# Exploring a nanobody interface with a DUF2533 protein

The target, a DUF2533 domain-containing protein from Bacillales: MSVHKDLINHAANQNKTYQVFQELDQQRENYIEEAVELCKQGLPFSTDKINEVTNRMNKINLRFVPTRKNVTIEMVREYVKSLTNQQ

The starting nanobody: EVQLVESGGGLVQAGGSLRLSCAASGSNDDNYDAGWYRQAPGKQRVVVASITNEGDPSYSNSVKGRFTISRDNAKNTVYLQMNSLKPEDTAVYYCWLELYGMFDYWGQGTQVTVSS

This is the structural model for those sequences.
Amino acid sequence: MSVHKDLINHAANQNKTYQVFQELDQQRENYIEEAVELCKQGLPFSTDKINEVTNRMNKINLRFVPTRKNVTIEMVREYVKSLTNQQ
Amino acid sequence: EVQLVESGGGLVQAGGSLRLSCAASGSNDDNYDAGWYRQAPGKQRVVVASITNEGDPSYSNSVKGRFTISRDNAKNTVYLQMNSLKPEDTAVYYCWLELYGMFDYWGQGTQVTVSS
């Protein structure tokens, strides 16, 4: 088994980086939900906040997670339209 | 709620083939990108192959020429055909799907073991 010192240092570094990624991912999800809700109400909305977070997430070099796409206004509209078609 | 269920894993001899399937349930929507990741024992999960909602595939260098990703939108299913398998391909294989570029889903994983 590898030495305890190496395991402790490695785990701490990966945990920090992954924690930052998780916080950004939650923030991105919250901004997506906000945009979707405004779109459902027919109110003006933007994807700028979503994409600012997306760009920050993509700068984190975690090979075990997919690269996130920038979200466009049309992507939000298409998703909201899909929800109406299911209802 | 979208759920991904992988199948088709197992034990196979080196040089053999397996076909993995990833069935997406809970949505009939085919506006997604999808892919396969794998995690070998003691290693970090890495991408193997991906396919866009338009059907354009991409492969890691380690599997290019041996693996083929495909999709059947009528069945909401993504496939990974694995040929010329090597012991180095031994891993848990995970299906991943990104709906509308906004919502990510992961499967539970399926074990692939390639004996020498």
């Amino acid at each position: 088994m590898s030495v305890h010192k190496d395991l402790i240092n490695h785990a701490a570094n990966q945990n920090k980086t992954y924690q930052v990624f998780q916080e950004l991912d939650q923030q991105r999800e919250n901004y997506i939900e906000e945009a979707v809700e405004l779109c459902k109400q027919g109110l003006p909305f933007s994807t700028d906040k979503i994409n600012e977070v997306t760009n920050r997430m993509n700068k984190i070099n975690l090979r075990f997670v997919p690269t996130r796409k920038n979200v466009t206004i049309e992507m939000v509209r298409e998703y909201v339209k899909s929800l109406t078609n299911q209802q | 709620e979208v759920q991904l269920v992988e199948s088709g894993g197992g034990l196979v001899q080196a040089g053999g083939s397996l076909r993995l399937s990833c069935a997406a349930s809970g949505s009939n929507d085919d506006n997604y990108d999808a892919g396969w990741y794998r995690q070998a024992p003691g290693k970090q999960r890495v991408v193997v192959a991906s396919i866009t909602n338009e059907g354009d595939p991409s492969y890691s260098n380690s599997v290019k020429g041996r693996f083929t990703i495909s999709r059947d939108n009528a069945k909401n299913t993504v496939y990974l055909q694995m040929n010329s398998l090597k012991p180095e391909d031994t891993a848990v294989y995970y299906c991943w799907l990104e709906l509308y570029g906004m919502f990510d889903y992961w499967g539970q994983g399926t074990q692939v073991t390639v004996s020498s």

The site combines helical target residues, including Ile32, Glu78 and Tyr79, with a loop running from Arg63 to Val71. The nanobody's CDR3 lies against the helices, while its framework and charged side chains meet the loop. Numbering is sequential along each chain, without an antibody scheme.

All structures and binding effects here are computed, and only experiments could confirm them. Each step makes replacements in the template, the best nanobody so far.

## 1. D30T and Y100F

Q: What happens with D30T in CDR1 and Y100F in CDR3?

A: The prediction is essentially unchanged, and the template stays. Binder position 30 has no steady contact either way. Phe100 packs against target Glu78, Tyr79 and Ser82 as tyrosine does, so the hydroxyl seems dispensable. Binder Gly101 loses its backbone hydrogen bond to target Arg28.

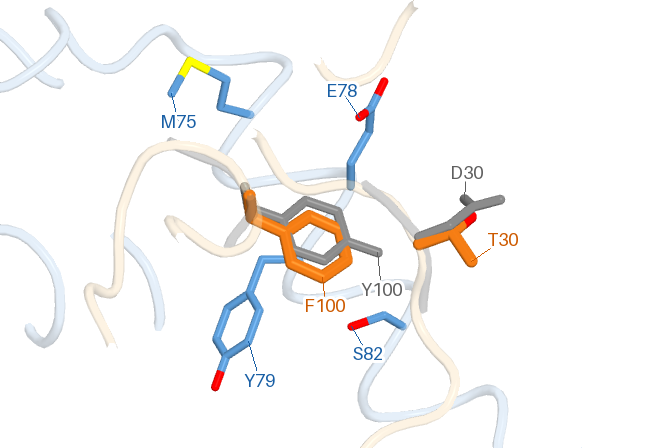
Y100F and D30T, with old side chains gray, new ones orange and target Met75, Glu78, Tyr79 and Ser82 blue. Each close-up shows one of several predicted models, with close polar atoms joined by dashes; the description keeps to bonds found in a majority of the models.

## 2. D33E and Y100F

Q: How does Y100F fare alongside D33E in CDR1?

A: The modelled interface improves, and both replacements enter the template. Phe100 keeps the same packing partners. The longer Glu33 preserves the salt bridge to target Lys69, and binder Glu98 gains another to that lysine. This paired charge may explain the gain, though neither replacement is tested alone.

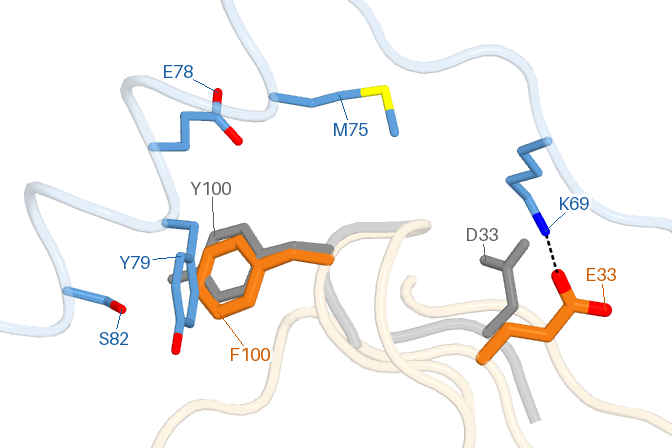
Y100F and D33E with target Lys69, Glu78, Tyr79 and Ser82.

## 3. D104H

Q: What does D104H do in CDR3?

A: It gives a better predicted binder, which becomes the template. Binder Asp104 forms a salt bridge with target Arg68, whereas histidine hydrogen-bonds to it and packs against it. A polar ring may suit arginine's broad, flat end well enough to offset the lost charge pair.

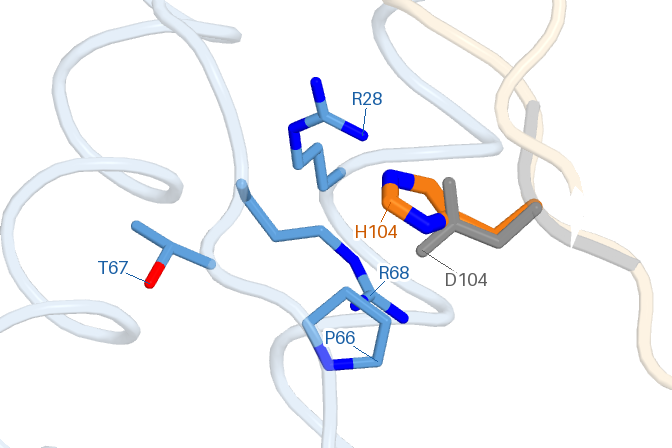
D104H with target Arg28, Pro66, Thr67 and Arg68.

## 4. D29L and N31H

Q: How do D29L and N31H affect CDR1's part in the interface?

A: The variant comes out far behind in the prediction and is dropped. Binder Asp29 only grazes target Ser82, and leucine has no steady partner. His31 packs against target Met75 and hydrogen-bonds to Glu78, which asparagine merely brushes. These gains come in a different pose, however, and do not explain the decline.

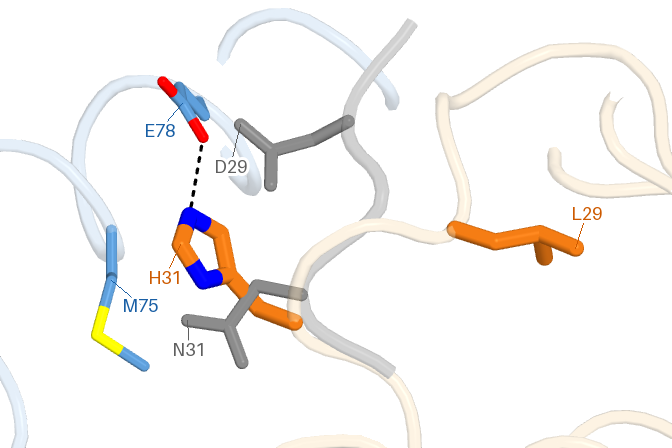
N31H and D29L with target Met75 and Glu78, the old binder overlaid on the new pose.

## 5. N28S and M102L

Q: What follows from N28S in CDR1 with M102L in CDR3?

A: The pair is inferior by the score, so the template stands. Binder position 28 has no steady contact before or after. Leu102 keeps methionine's backbone hydrogen bond to target Arg28 and its packing against Ile32, Val71, Met75 and Tyr79, but misses Val76. Binder Arg45 also loses its hydrogen bond to the target Phe64 backbone. Which change matters is unresolved.

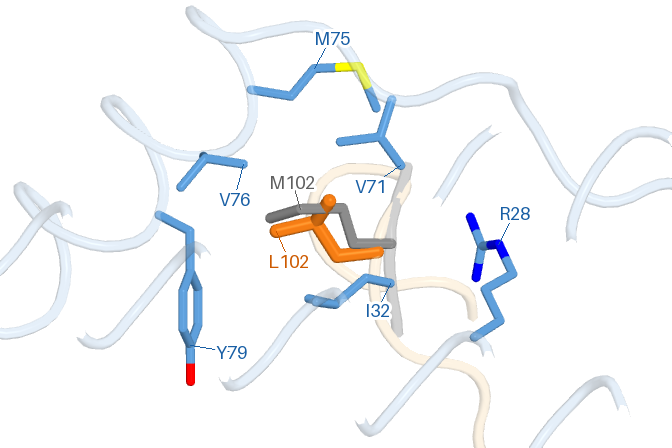
M102L with target Arg28, Ile32, Val71, Met75, Val76 and Tyr79.

## 6. E33L and F103G

Q: What comes of E33L in CDR1 with F103G in CDR3?

A: The modelled interface deteriorates sharply, and neither is kept. No reliable pose emerges, so new contacts cannot be read. Leucine lacks the charge that pairs with target Lys69, and glycine lacks the ring that covers target Ile32 and Tyr79. Either loss could contribute.

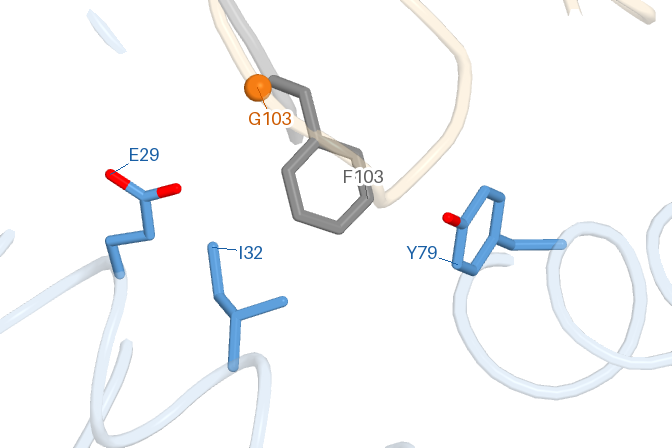
F103G with target Glu29, Ile32 and Tyr79, the variant overlaid on the earlier pose.

## 7. F103L

Q: How does F103L perform?

A: It yields a much poorer predicted binder and is discarded. Leu103 retains target Tyr79 but loses Ile32, suggesting that bridging both takes the ring's reach. Binder Gln44 and Arg45 also lose contacts with target Phe64, and binder Glu98 stops packing against target Lys69.

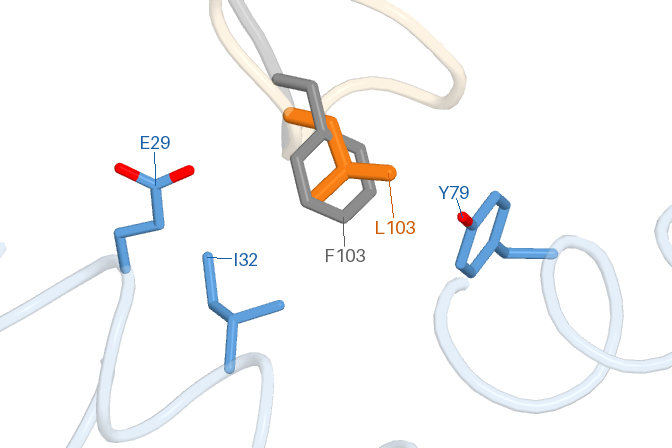
F103L with target Glu29, Ile32 and Tyr79.

## 8. M102L and H104N

Q: What if CDR3 carries both M102L and H104N?

A: The variant is about level by the score, leaving the template in place. Leu102 again misses target Val76, so that loss alone is unlikely to explain step 5. Asn104 packs against target Arg68 without histidine's hydrogen bond, hinting that this bond is optional.

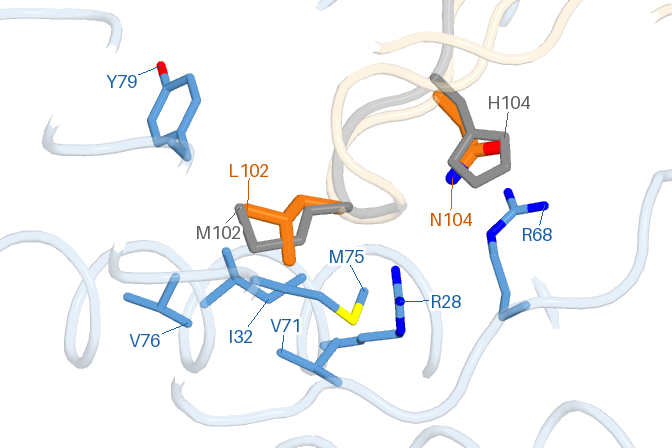
M102L and H104N with target Ile32, Arg68, Val76 and Tyr79.

## 9. D29L

Q: What does D29L do by itself?

A: It falls far behind in the prediction and is set aside. The faint contact with target Ser82 disappears and the pose shifts. Binder Leu99 gains target Tyr79, but binder Tyr37 loses target Phe64 and Val65, and binder Arg45 loses its bond to Phe64. Asp29 may act indirectly, perhaps by shaping CDR1.

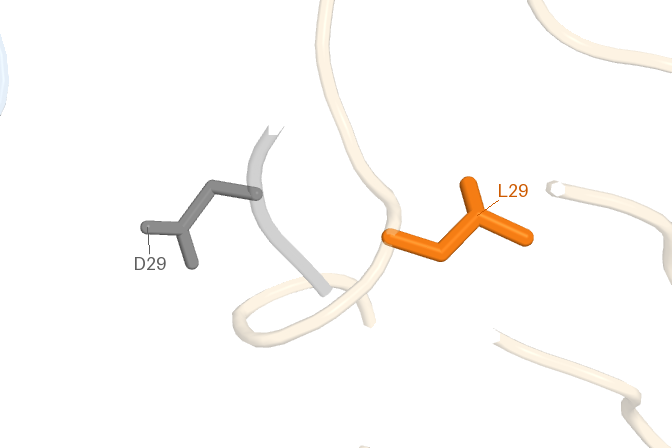
D29L, the old binder overlaid on the new pose, with no target residue near enough to draw.

## 10. W96V and F103I

Q: What is the effect of W96V with F103I in CDR3?

A: The pair is greatly inferior by the score and is not adopted. In a different pose, Val96 gives up tryptophan's packing against target Pro66 and only skims target Val3. Ile103 meets target Tyr79 but not Ile32. Both smaller side chains probably cover less nonpolar surface.

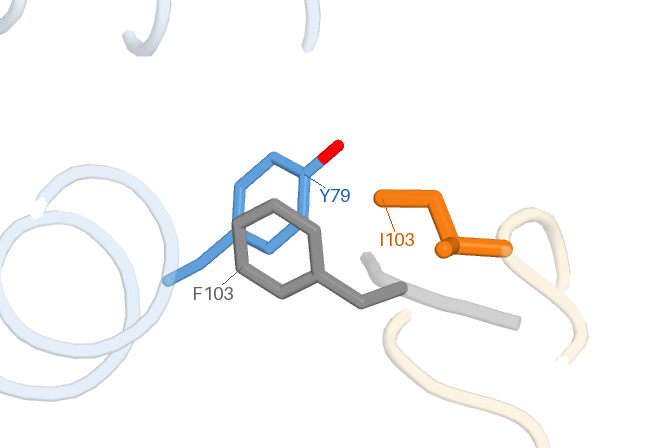
F103I with target Tyr79, the old binder overlaid on the new pose.

## 11. E33D and F100V

Q: How do E33D and F100V fare together?

A: The modelled interface deteriorates markedly, and the template is retained. Asp33 still forms the salt bridge to target Lys69, but Val100 keeps only target Tyr79, losing Glu78 and Ser82. As the pose shifts, binder Val47 gains target Phe64, while binder Tyr37 leaves target Phe64, Val65 and Pro66. The lost ring is a plausible cause, though it is not isolated here.

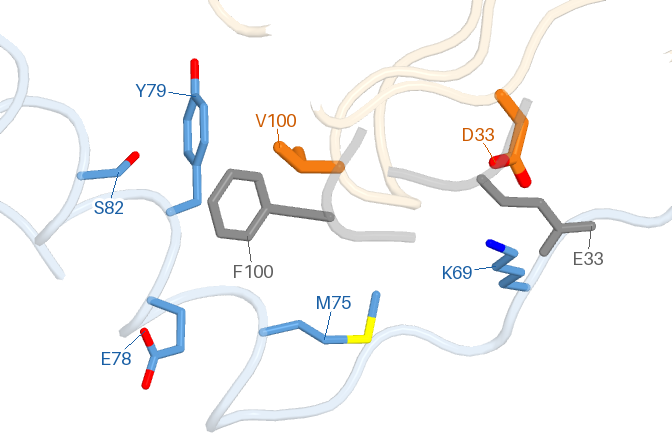
F100V and E33D with target Lys69, Glu78, Tyr79 and Ser82.

## 12. D29N and E33G

Q: What happens when CDR1 takes D29N and E33G?

A: The result is a far poorer predicted binder, and neither carries forward. Asn29 grazes target Ser82 as aspartate does, but Gly33 cannot pair with target Lys69. The pose shifts and binder Tyr37 loses the same three loop contacts, suggesting that one or both acids help position the nanobody.

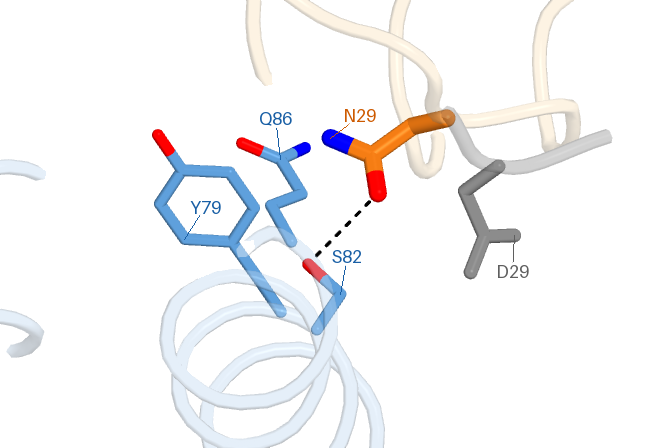
D29N with target Tyr79, Ser82 and Gln86.

## 13. F103I

Q: What does F103I do alone?

A: It comes out far behind in the prediction and is dropped. The pose changes, and Ile103 keeps target Tyr79 while losing Ile32. As with leucine, being hydrophobic seems insufficient without phenylalanine's size and shape.

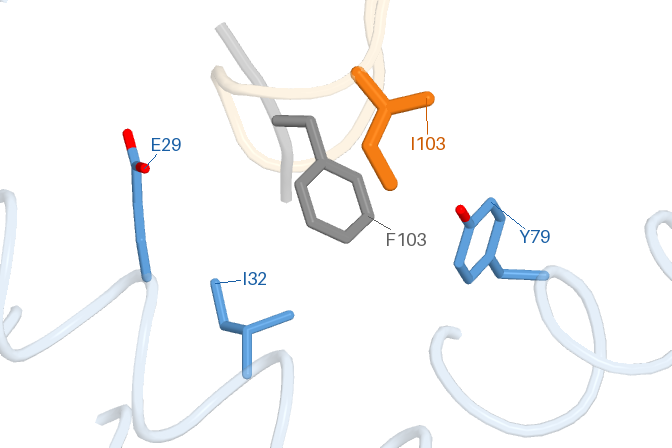
F103I with target Glu29, Ile32 and Tyr79.

## 14. E33Y

Q: How does E33Y work out in CDR1?

A: The modelled interface deteriorates severely, so Glu33 stays. Uncharged tyrosine trades the salt bridge for a glancing contact with target Lys69. Binder Arg45 gains packing against target Phe64, but binder Tyr37 again loses its three loop partners. The charge pair may help hold this loop against the framework.

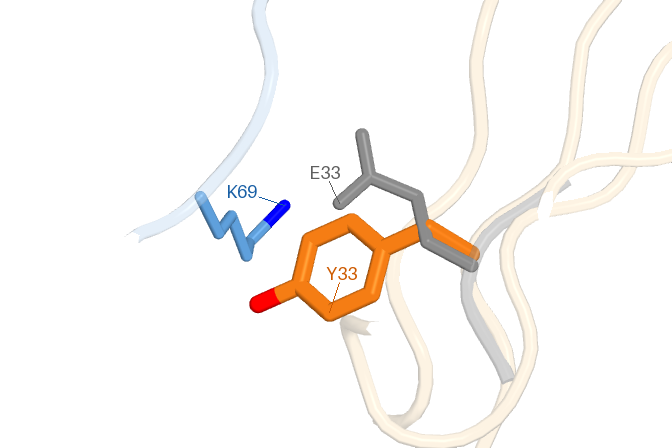
E33Y with target Lys69.

## 15. F100I

Q: What is the outcome of F100I in CDR3?

A: The variant is far inferior by the score, and Phe100 remains. Like valine, isoleucine touches target Tyr79 but loses Glu78 and Ser82. A broad ring apparently spans this helix surface better than a branched side chain.

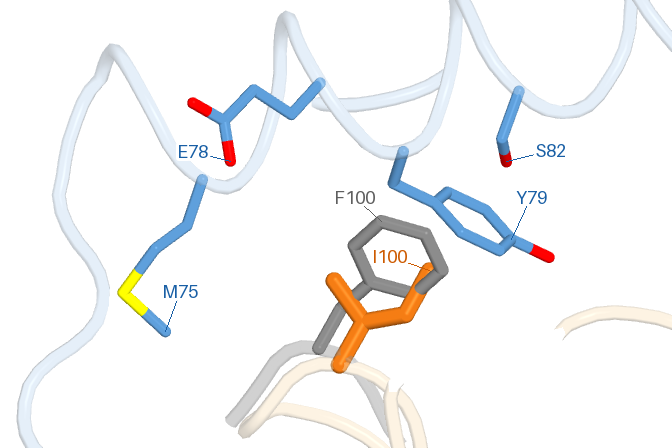
F100I with target Met75, Glu78, Tyr79 and Ser82.

## 16. D29N and W96M

Q: What follows from D29N in CDR1 with W96M in CDR3?

A: This is a much poorer predicted binder and is not kept. The pose differs, and neither new residue has a steady contact, so the touch on target Ser82 and the packing against target Pro66 are gone. Flexible methionine may be a weak substitute for a flat ring, but D29N could also be responsible.

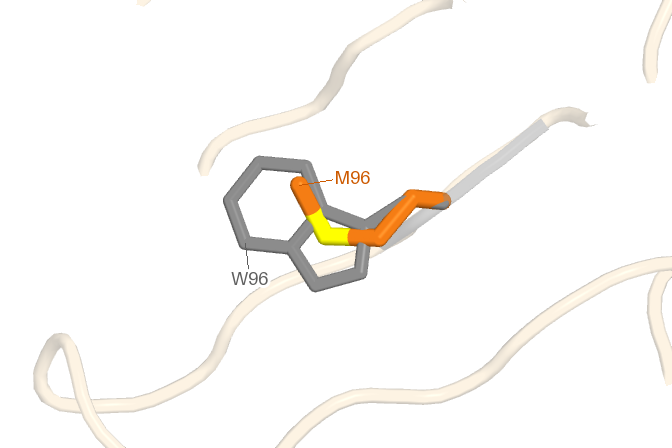
W96M, the old binder overlaid on the new pose, with no target residue near enough to draw.

## The resulting design

The best design, from step 3, carries D33E, Y100F and D104H. It comes out far ahead of the start in the prediction, with a confidently modelled interface.

Its sequence: EVQLVESGGGLVQAGGSLRLSCAASGSNDDNYEAGWYRQAPGKQRVVVASITNEGDPSYSNSVKGRFTISRDNAKNTVYLQMNSLKPEDTAVYYCWLELFGMFHYWGQGTQVTVSS

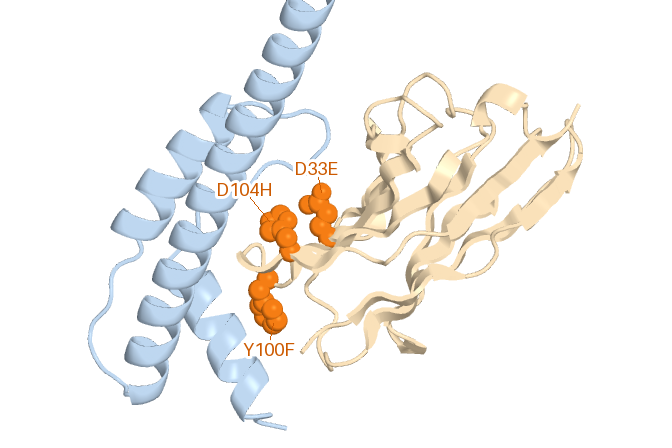
The final complex, target pale blue and binder pale orange, with side chains that differ from the start as orange spheres.

## What this target wants

On the target's helices, the predictions favor aromatic rings at binder positions 100 and 103, the first spanning Glu78, Tyr79 and Ser82, the second bridging Ile32 and Tyr79. Between them, position 102 suits a hydrophobic side chain, with methionine making more contacts than leucine.

At the target's loop, they favor binder acids Glu33 and Glu98 around Lys69, and a polar residue such as His104 that packs against Arg68. Binder Tyr37, Gln44, Arg45, Trp96 and Trp106 cover target Phe64 to Pro66.

The predictions argue against branched side chains at 100 or 103 and against removing the charge at 33. Shrinking Trp96 also looks risky, though it is only tried in combination. Binder Asp29 appears worth keeping despite its slight contact, since every variant lacking it falls far behind.